# Shaping a minibinder for an archaeal PadR-domain protein

Our target was an archaeal protein containing the N-terminal domain of the transcription regulator PadR.

Target sequence: MDKKEFSTKYMSKEMRRMIFKLMLLSEIKEKKRYPYELIELMATQKAAFIGSKKDEIKNDIYNIIRGLEKSGYVKIVSSNGRKQDKKYYKITPQGRAALLKSKKLMLSYMKELVRLVK

Starting binder: MSMADFLYSIFFFVAGFYPFIKRTSDDDDEESKEILKELKELMEELEKKIKKAGGDDSEPEEVLDKAD

Here is the predicted structure of the unmutated complex.
Amino acid sequence: MDKKEFSTKYMSKEMRRMIFKLMLLSEIKEKKRYPYELIELMATQKAAFIGSKKDEIKNDIYNIIRGLEKSGYVKIVSSNGRKQDKKYYKITPQGRAALLKSKKLMLSYMKELVRLVK
Amino acid sequence: MSMADFLYSIFFFVAGFYPFIKRTSDDDDEESKEILKELKELMEELEKKIKKAGGDDSEPEEVLDKAD
Repeated sequence: MDKKEFSTKYMSKEMRRMIFKLMLLSEIKEKKRYPYELIELMATQKAAFIGSKKDEIKNDIYNIIRGLEKSGYVKIVSSNGRKQDKKYYKITPQGRAALLKSKKLMLSYMKELVRLVK
Repeated sequence: MSMADFLYSIFFFVAGFYPFIKRTSDDDDEESKEILKELKELMEELEKKIKKAGGDDSEPEEVLDKAD
């Protein structure tokens, strides 16, 4: 069994979605991104956490980006009247804080999992 | 599921998170450096637990060597 497939098999659906949100926000922190670019980036990494078809990844990404925007973690930039321009998303200060908090939260979950094993 | 199988799943979950944190952190991000240190310590602890549970720790050992 591929070790990445094994990890995906034993993670809850909710855990995988949280990790996926974290990955998307991190990519947008690195530089402003448009949704299709994110779909392609995540498709190359899908085996690690999702194991899903590209179409399923596409729907998830659009839903997650919209949620991130509603939460104030990202905002749309570079759509100021040029129809050919892609809608880029940029991380906000609140989003940067949420990203760090999420990384710490994931570490805490991992530490708890290890503590529970004898 | 055996104890070793469970420990393997946790190990590789942590091992996948390590390069993610490293790739997505600035070189001068001290909080991310601390997270990486703690992740490595967790992987080391898990490798020891895998060995104690009778599991093969050759792949975990290799992953830990590359994390340096």

Nothing here was measured: every structure and every change in binding is a computer prediction.

## Step 1: L42Y and E45R

We begin on the binder's second helix, where L42 lay against target M110, K111 and V114, and E45 touched V114. With L42Y and E45R, the predicted complex seemed far more loosely bound. The model could not place the binder reliably. Perhaps tyrosine was too large for leucine's spot, but either substitution could have been responsible.

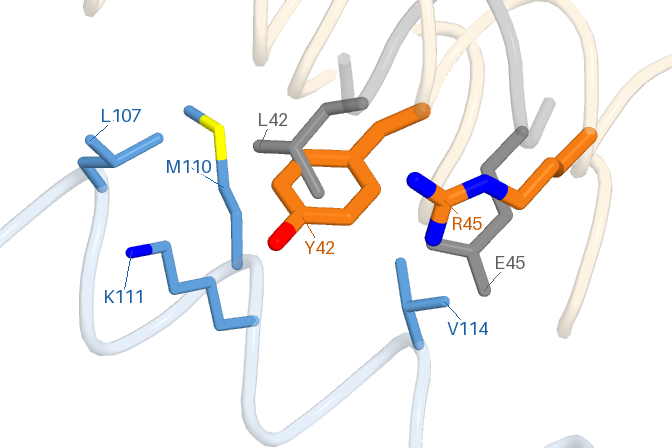
L42Y and E45R near target M110, K111 and V114, with old side chains gray, new ones orange and target residues blue. Here and below, any dashes link polar atoms that lie close in one sampled model; the description keeps to bonds found in a majority of the models.

## Step 2: F13Y and I21E

On the binder's first helix, F13 nestled among target M11, M15, I19, F49, M106 and M110, while I21 touched K103. Following F13Y and I21E, predicted binding was severely impaired. The binder docked differently, with Y13 against target L22, K103 and M106, and E21 making no lasting contact. A hydroxyl may have been unwelcome in that greasy pocket, though it was not tested alone.

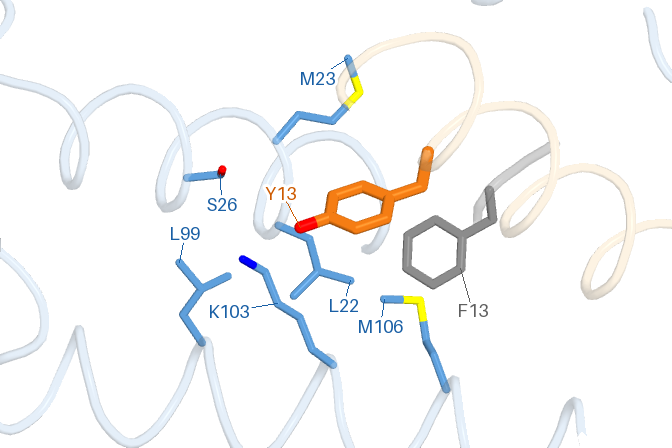
F13Y beside target L22, K103 and M106, with the old binder overlaid on the new pose.

## Step 3: F6R and E31R

Binder F6 rested on target V117, and binder E31 touched L100 and formed a salt bridge with K104. In this model, F6R and E31R left the binder about as good at binding. R6 only grazed target Y10, and R31 kept L100 but brought positive charge near K104. New packing elsewhere, including binder F17 on target F49, may have compensated. The starting design remained our template, the best design so far.

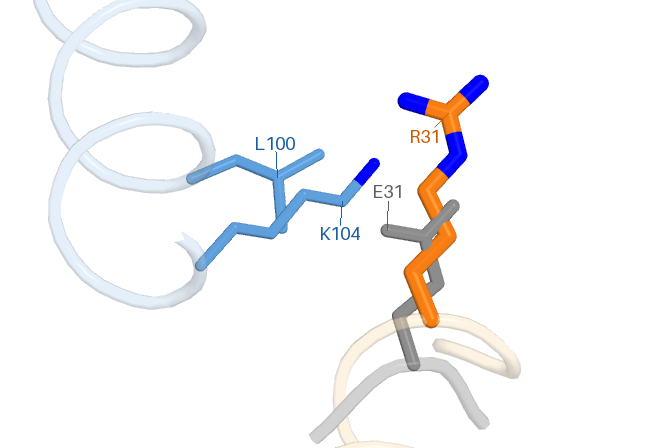
E31R beside target L100 and K104.

## Step 4: S9L and K49W

Binder S9 touched target F6, and binder K49 hydrogen-bonded to the backbone of V117. With S9L and K49W, the modelled complex seemed much more loosely bound. No trustworthy arrangement emerged. Tryptophan may have been a poor replacement for a flexible hydrogen-bond donor, or leucine too bulky.

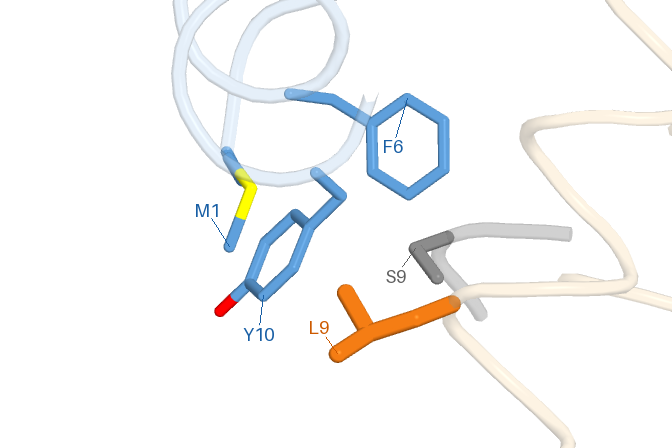
S9L near target M1, F6 and Y10.

## Step 5: F12K and I35R

Binder F12 leaned on target K3, and binder I35 on K103 and L107. Following F12K and I35R, computed binding fell sharply. The binder's position became uncertain. Both substitutions put positive charge where target lysines had been neighbours, so repulsion is a plausible cause.

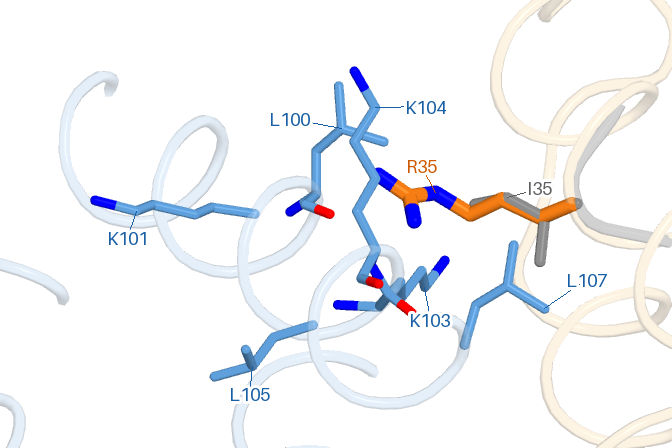
I35R near target K103, K104 and L107, with the variant overlaid on the earlier pose.

## Step 6: S9A and V63T

Binder S9, again, touched target F6, while V63 on the third helix had no regular target partner. In this model, S9A and V63T left the binder no better or worse at binding. A9 now met target Y10, and T63 stayed uninvolved. These modest changes apparently disturbed little, and we kept the template.

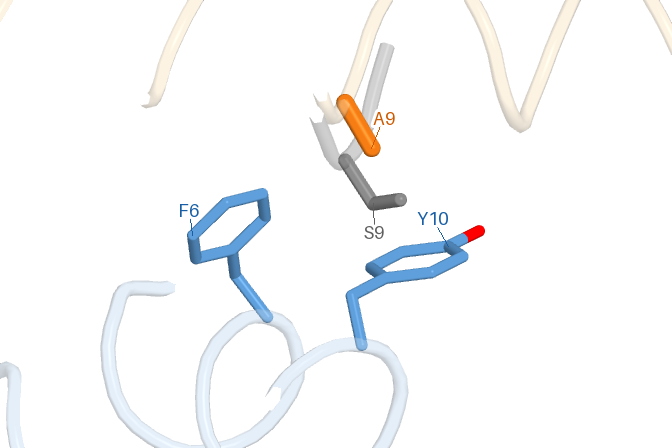
S9A beside target F6 and Y10.

## Step 7: I21V and E44K

Binder I21 lay against target K103, and E44 had no lasting target contact. With I21V and E44K, the predicted complex seemed about as tightly bound. The shorter valine just brushed K103, but binder F17 now reached that lysine, possibly making up the difference. K44 found no partner, and neither substitution was kept.

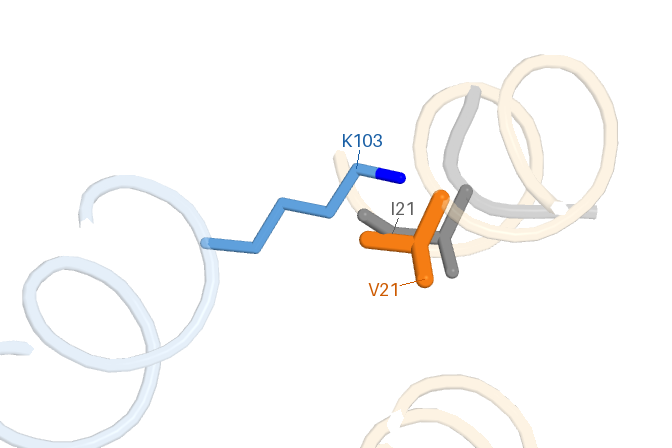
I21V beside target K103.

## Step 8: F6L and L46W

Binder F6 and L46 met the end of the target's final helix, at V117 and V114 respectively. Following F6L and L46W, predicted binding was badly impaired. The model found no convincing placement. Tryptophan may have crowded V114, although we cannot separate that from the change at position 6.

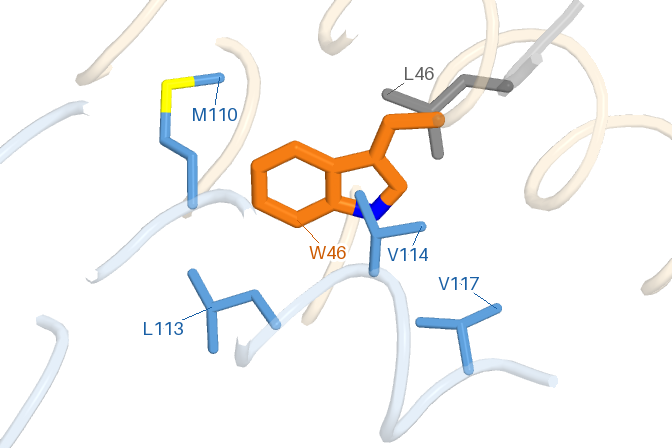
L46W near target M110, L113, V114 and V117.

## Step 9: V14I and S32D

Binder V14 sat on target M110, while S32, on the second helix, only skimmed K103. In this model, V14I and S32D left the binder better at binding. I14 stayed on M110, and D32 formed a salt bridge with K103. A fuller hydrophobic side chain and a complementary charge probably outweighed the losses, which included binder T24's hydrogen bond to K103. This became the template.

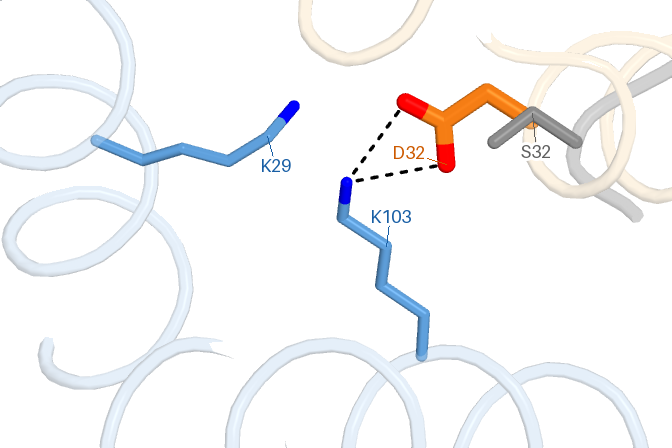
S32D near target K29 and K103.

## Step 10: E31D and L42R

In the new template, binder E31 touched target L100, and L42 still lay against M110, K111 and V114. With E31D and L42R, the modelled complex seemed far more loosely bound. No dependable pose was found. Arginine is the likelier culprit, since it put charge on a largely nonpolar patch beside a lysine.

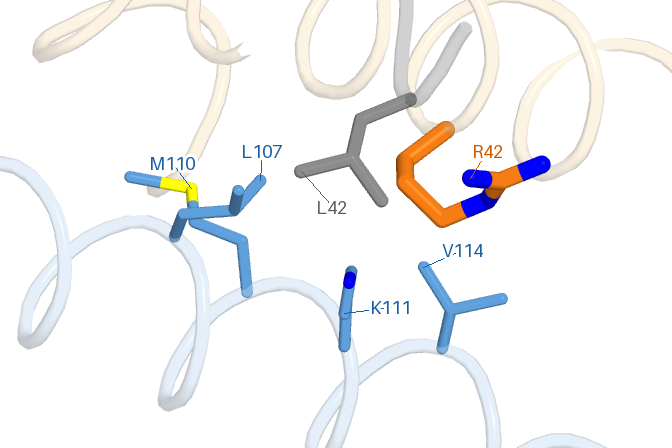
L42R near target L107, M110, K111 and V114.

## Step 11: F6V and L7W

Binder neighbours F6 and L7 both contacted target V117. Following F6V and L7W, computed binding was greatly impaired. Yet V6 touched target Y10 and V117, and W7 reached V114, V117 and K118. The contacts do not explain this loss; touching more of the target was no guarantee.

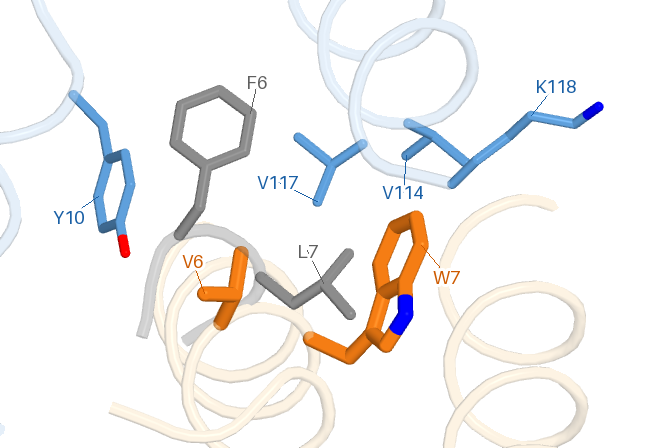
F6V and L7W near target Y10, V114, V117 and K118.

## Step 12: I10L and E31D

Binder I10 rested on target L113, and binder E31 on L100. In this model, I10L and E31D left the binder better at binding. L10 kept L113 and added target F6, which binder F6 now touched too, while D31 stayed on L100. Leucine's different branching may have fitted better between those two target residues. Both substitutions entered the template, and E31D's presence here strengthened the case against L42R.

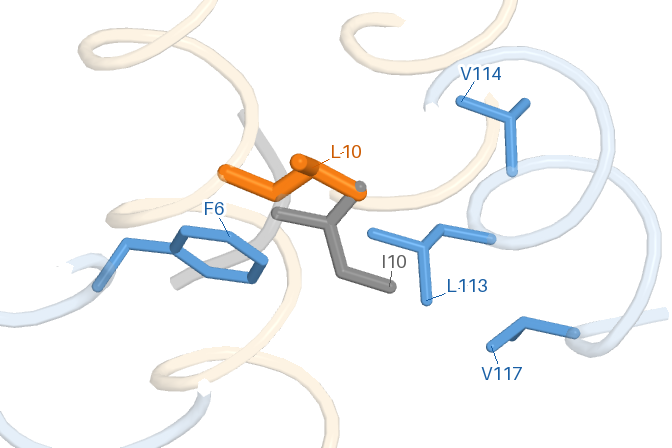
I10L among target F6, L113, V114 and V117.

## Step 13: F6Y and F20E

Binder F6 now touched target F6, Y10 and V117, and binder F20 lay on M23 and S26. With F6Y and F20E, the predicted complex seemed more tightly bound. Y6 retained the ring's contacts and added a hydrogen bond to the backbone of target L113. E20 met target F49 and formed a salt bridge with K46, despite the nearby negative charge of E27. Either new polar interaction could have helped, and we carried both substitutions forward.

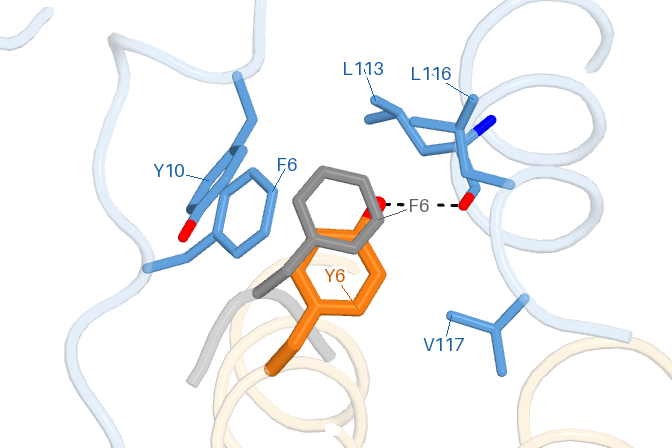
F6Y among target F6, Y10, L113 and V117.

## Step 14: F12D and F17S

Binder F12 now leaned on target K4, while F17 was surrounded by I19, L22, M23, F49, M106 and M110. Following F12D and F17S, predicted binding dropped steeply. D12 made no lasting contact, despite the nearby lysines, and S17 retained only I19. Emptying that hydrophobic pocket was probably the larger cost.

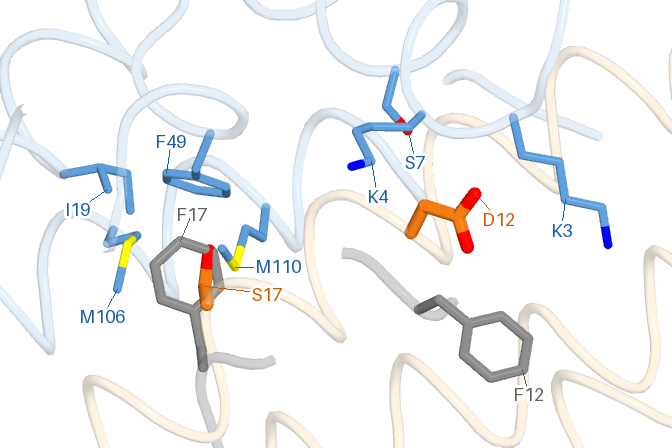
F12D and F17S with target K3, K4, I19, F49, M106 and M110.

## Step 15: S9A and F12Y

Binder S9 and F12 faced the target's N-terminal loop, at F6 and K4. In this model, S9A and F12Y left the binder worse at binding. A9 kept target F6, but Y12 only grazed K3, and binder Y8 lost its contact with K3. Since S9A had been tolerated earlier, suspicion fell on the tyrosine.

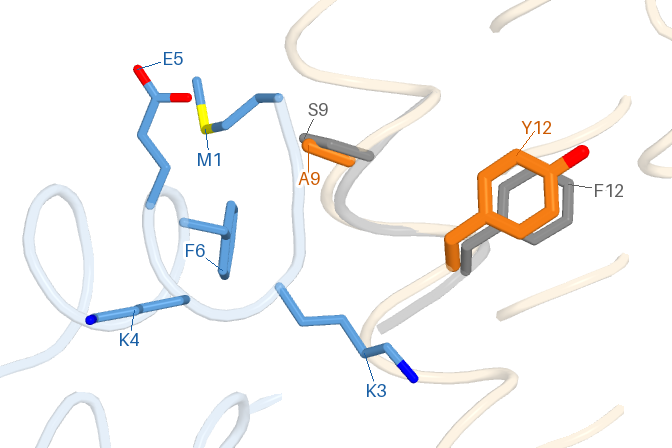
S9A and F12Y near target K3, K4 and F6.

## Step 16: Y8S and I14V

Binder Y8 lay along target K3, and I14 on M110. With Y8S and I14V, the modelled complex seemed more loosely bound. V14 still touched M110, but S8 had no regular partner, and binder Y6 lost its hydrogen bond to L113. Shrinking both side chains may have loosened the first helix's fit.

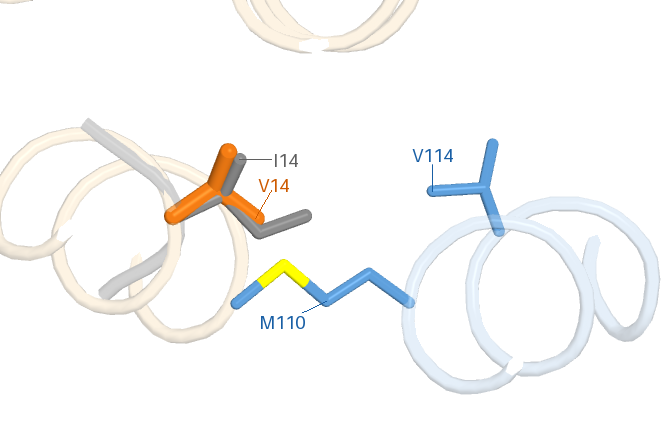
I14V beside target M110 and V114.

## Step 17: M1P and F12Y

Binder M1 just brushed target Y10, while F12 rested on K4. Following M1P and F12Y, computed binding was impaired. P1 remained marginal, and Y12 only skimmed target M1 and K3. Binder Y8 again lost K3, suggesting that tyrosine at position 12 unsettled packing against this loop.

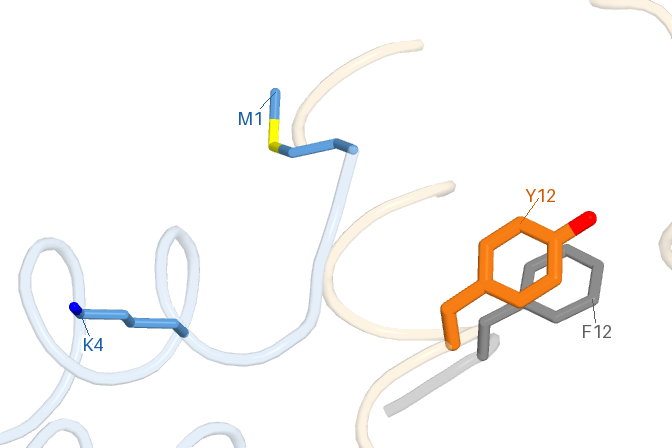
F12Y near target M1 and K4.

## Step 18: L7D and F12W

Binder L7 covered target V117, and F12 touched K4. In this model, L7D and F12W left the binder worse at binding. D7 lost hold of the target, and W12 merely grazed K3. Aspartate likely suited the nonpolar valine poorly, and the larger ring did not reproduce phenylalanine's packing.

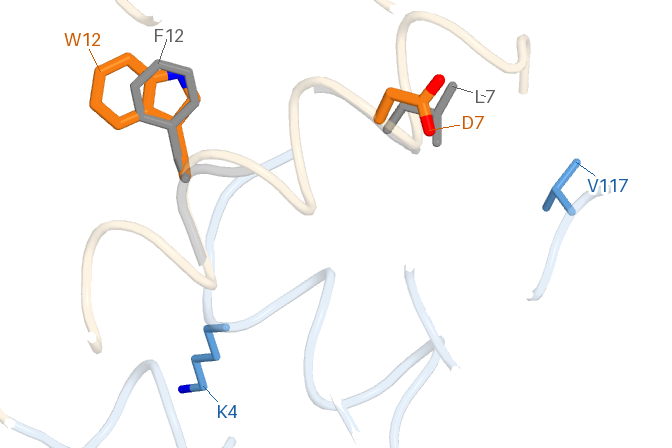
L7D and F12W near target K4 and V117.

## What this target wants

The best design came from step 13 and carried F6Y, I10L, V14I, F20E, E31D and S32D. It was predicted to bind far better than the start, with a confidently modelled interface.

Final binder: MSMADYLYSLFFFIAGFYPEIKRTSDDDDEDDKEILKELKELMEELEKKIKKAGGDDSEPEEVLDKAD

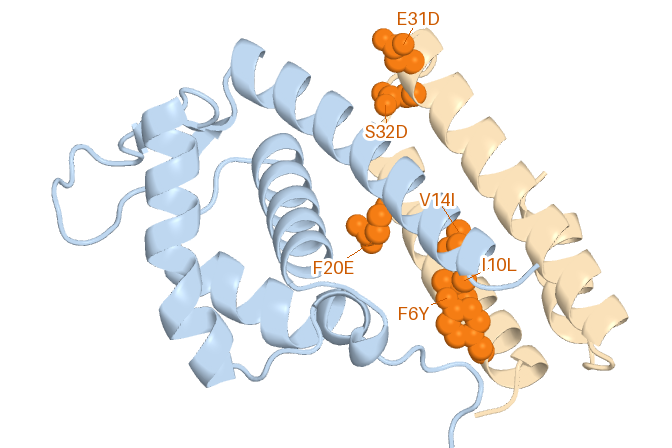
The final complex, with the target pale blue, the binder pale orange and the substituted side chains as orange spheres.

So, what did the predictions favor? At the centre, they favored nonpolar side chains: binder F13 and F17 against target I19, F49 and M110, and binder L7, L10, I14, L42 and L46 along the surface from M110 to V117. Binder Y6 added a backbone hydrogen bond while preserving its ring's packing, and Y8 and F12 leaned on target K3 and K4.

Around the edge, they favored acids facing lysines: binder E20 with target K46, D31 with K104 and D32 with K103.

Substitutions always came in pairs, so individual credit is an inference. Still, the predictions argued against polar replacements at binder positions 7, 13 and 17, arginine at 35 or 42, bulky rings at 7, 42, 46 or 49, and each replacement tried for F12.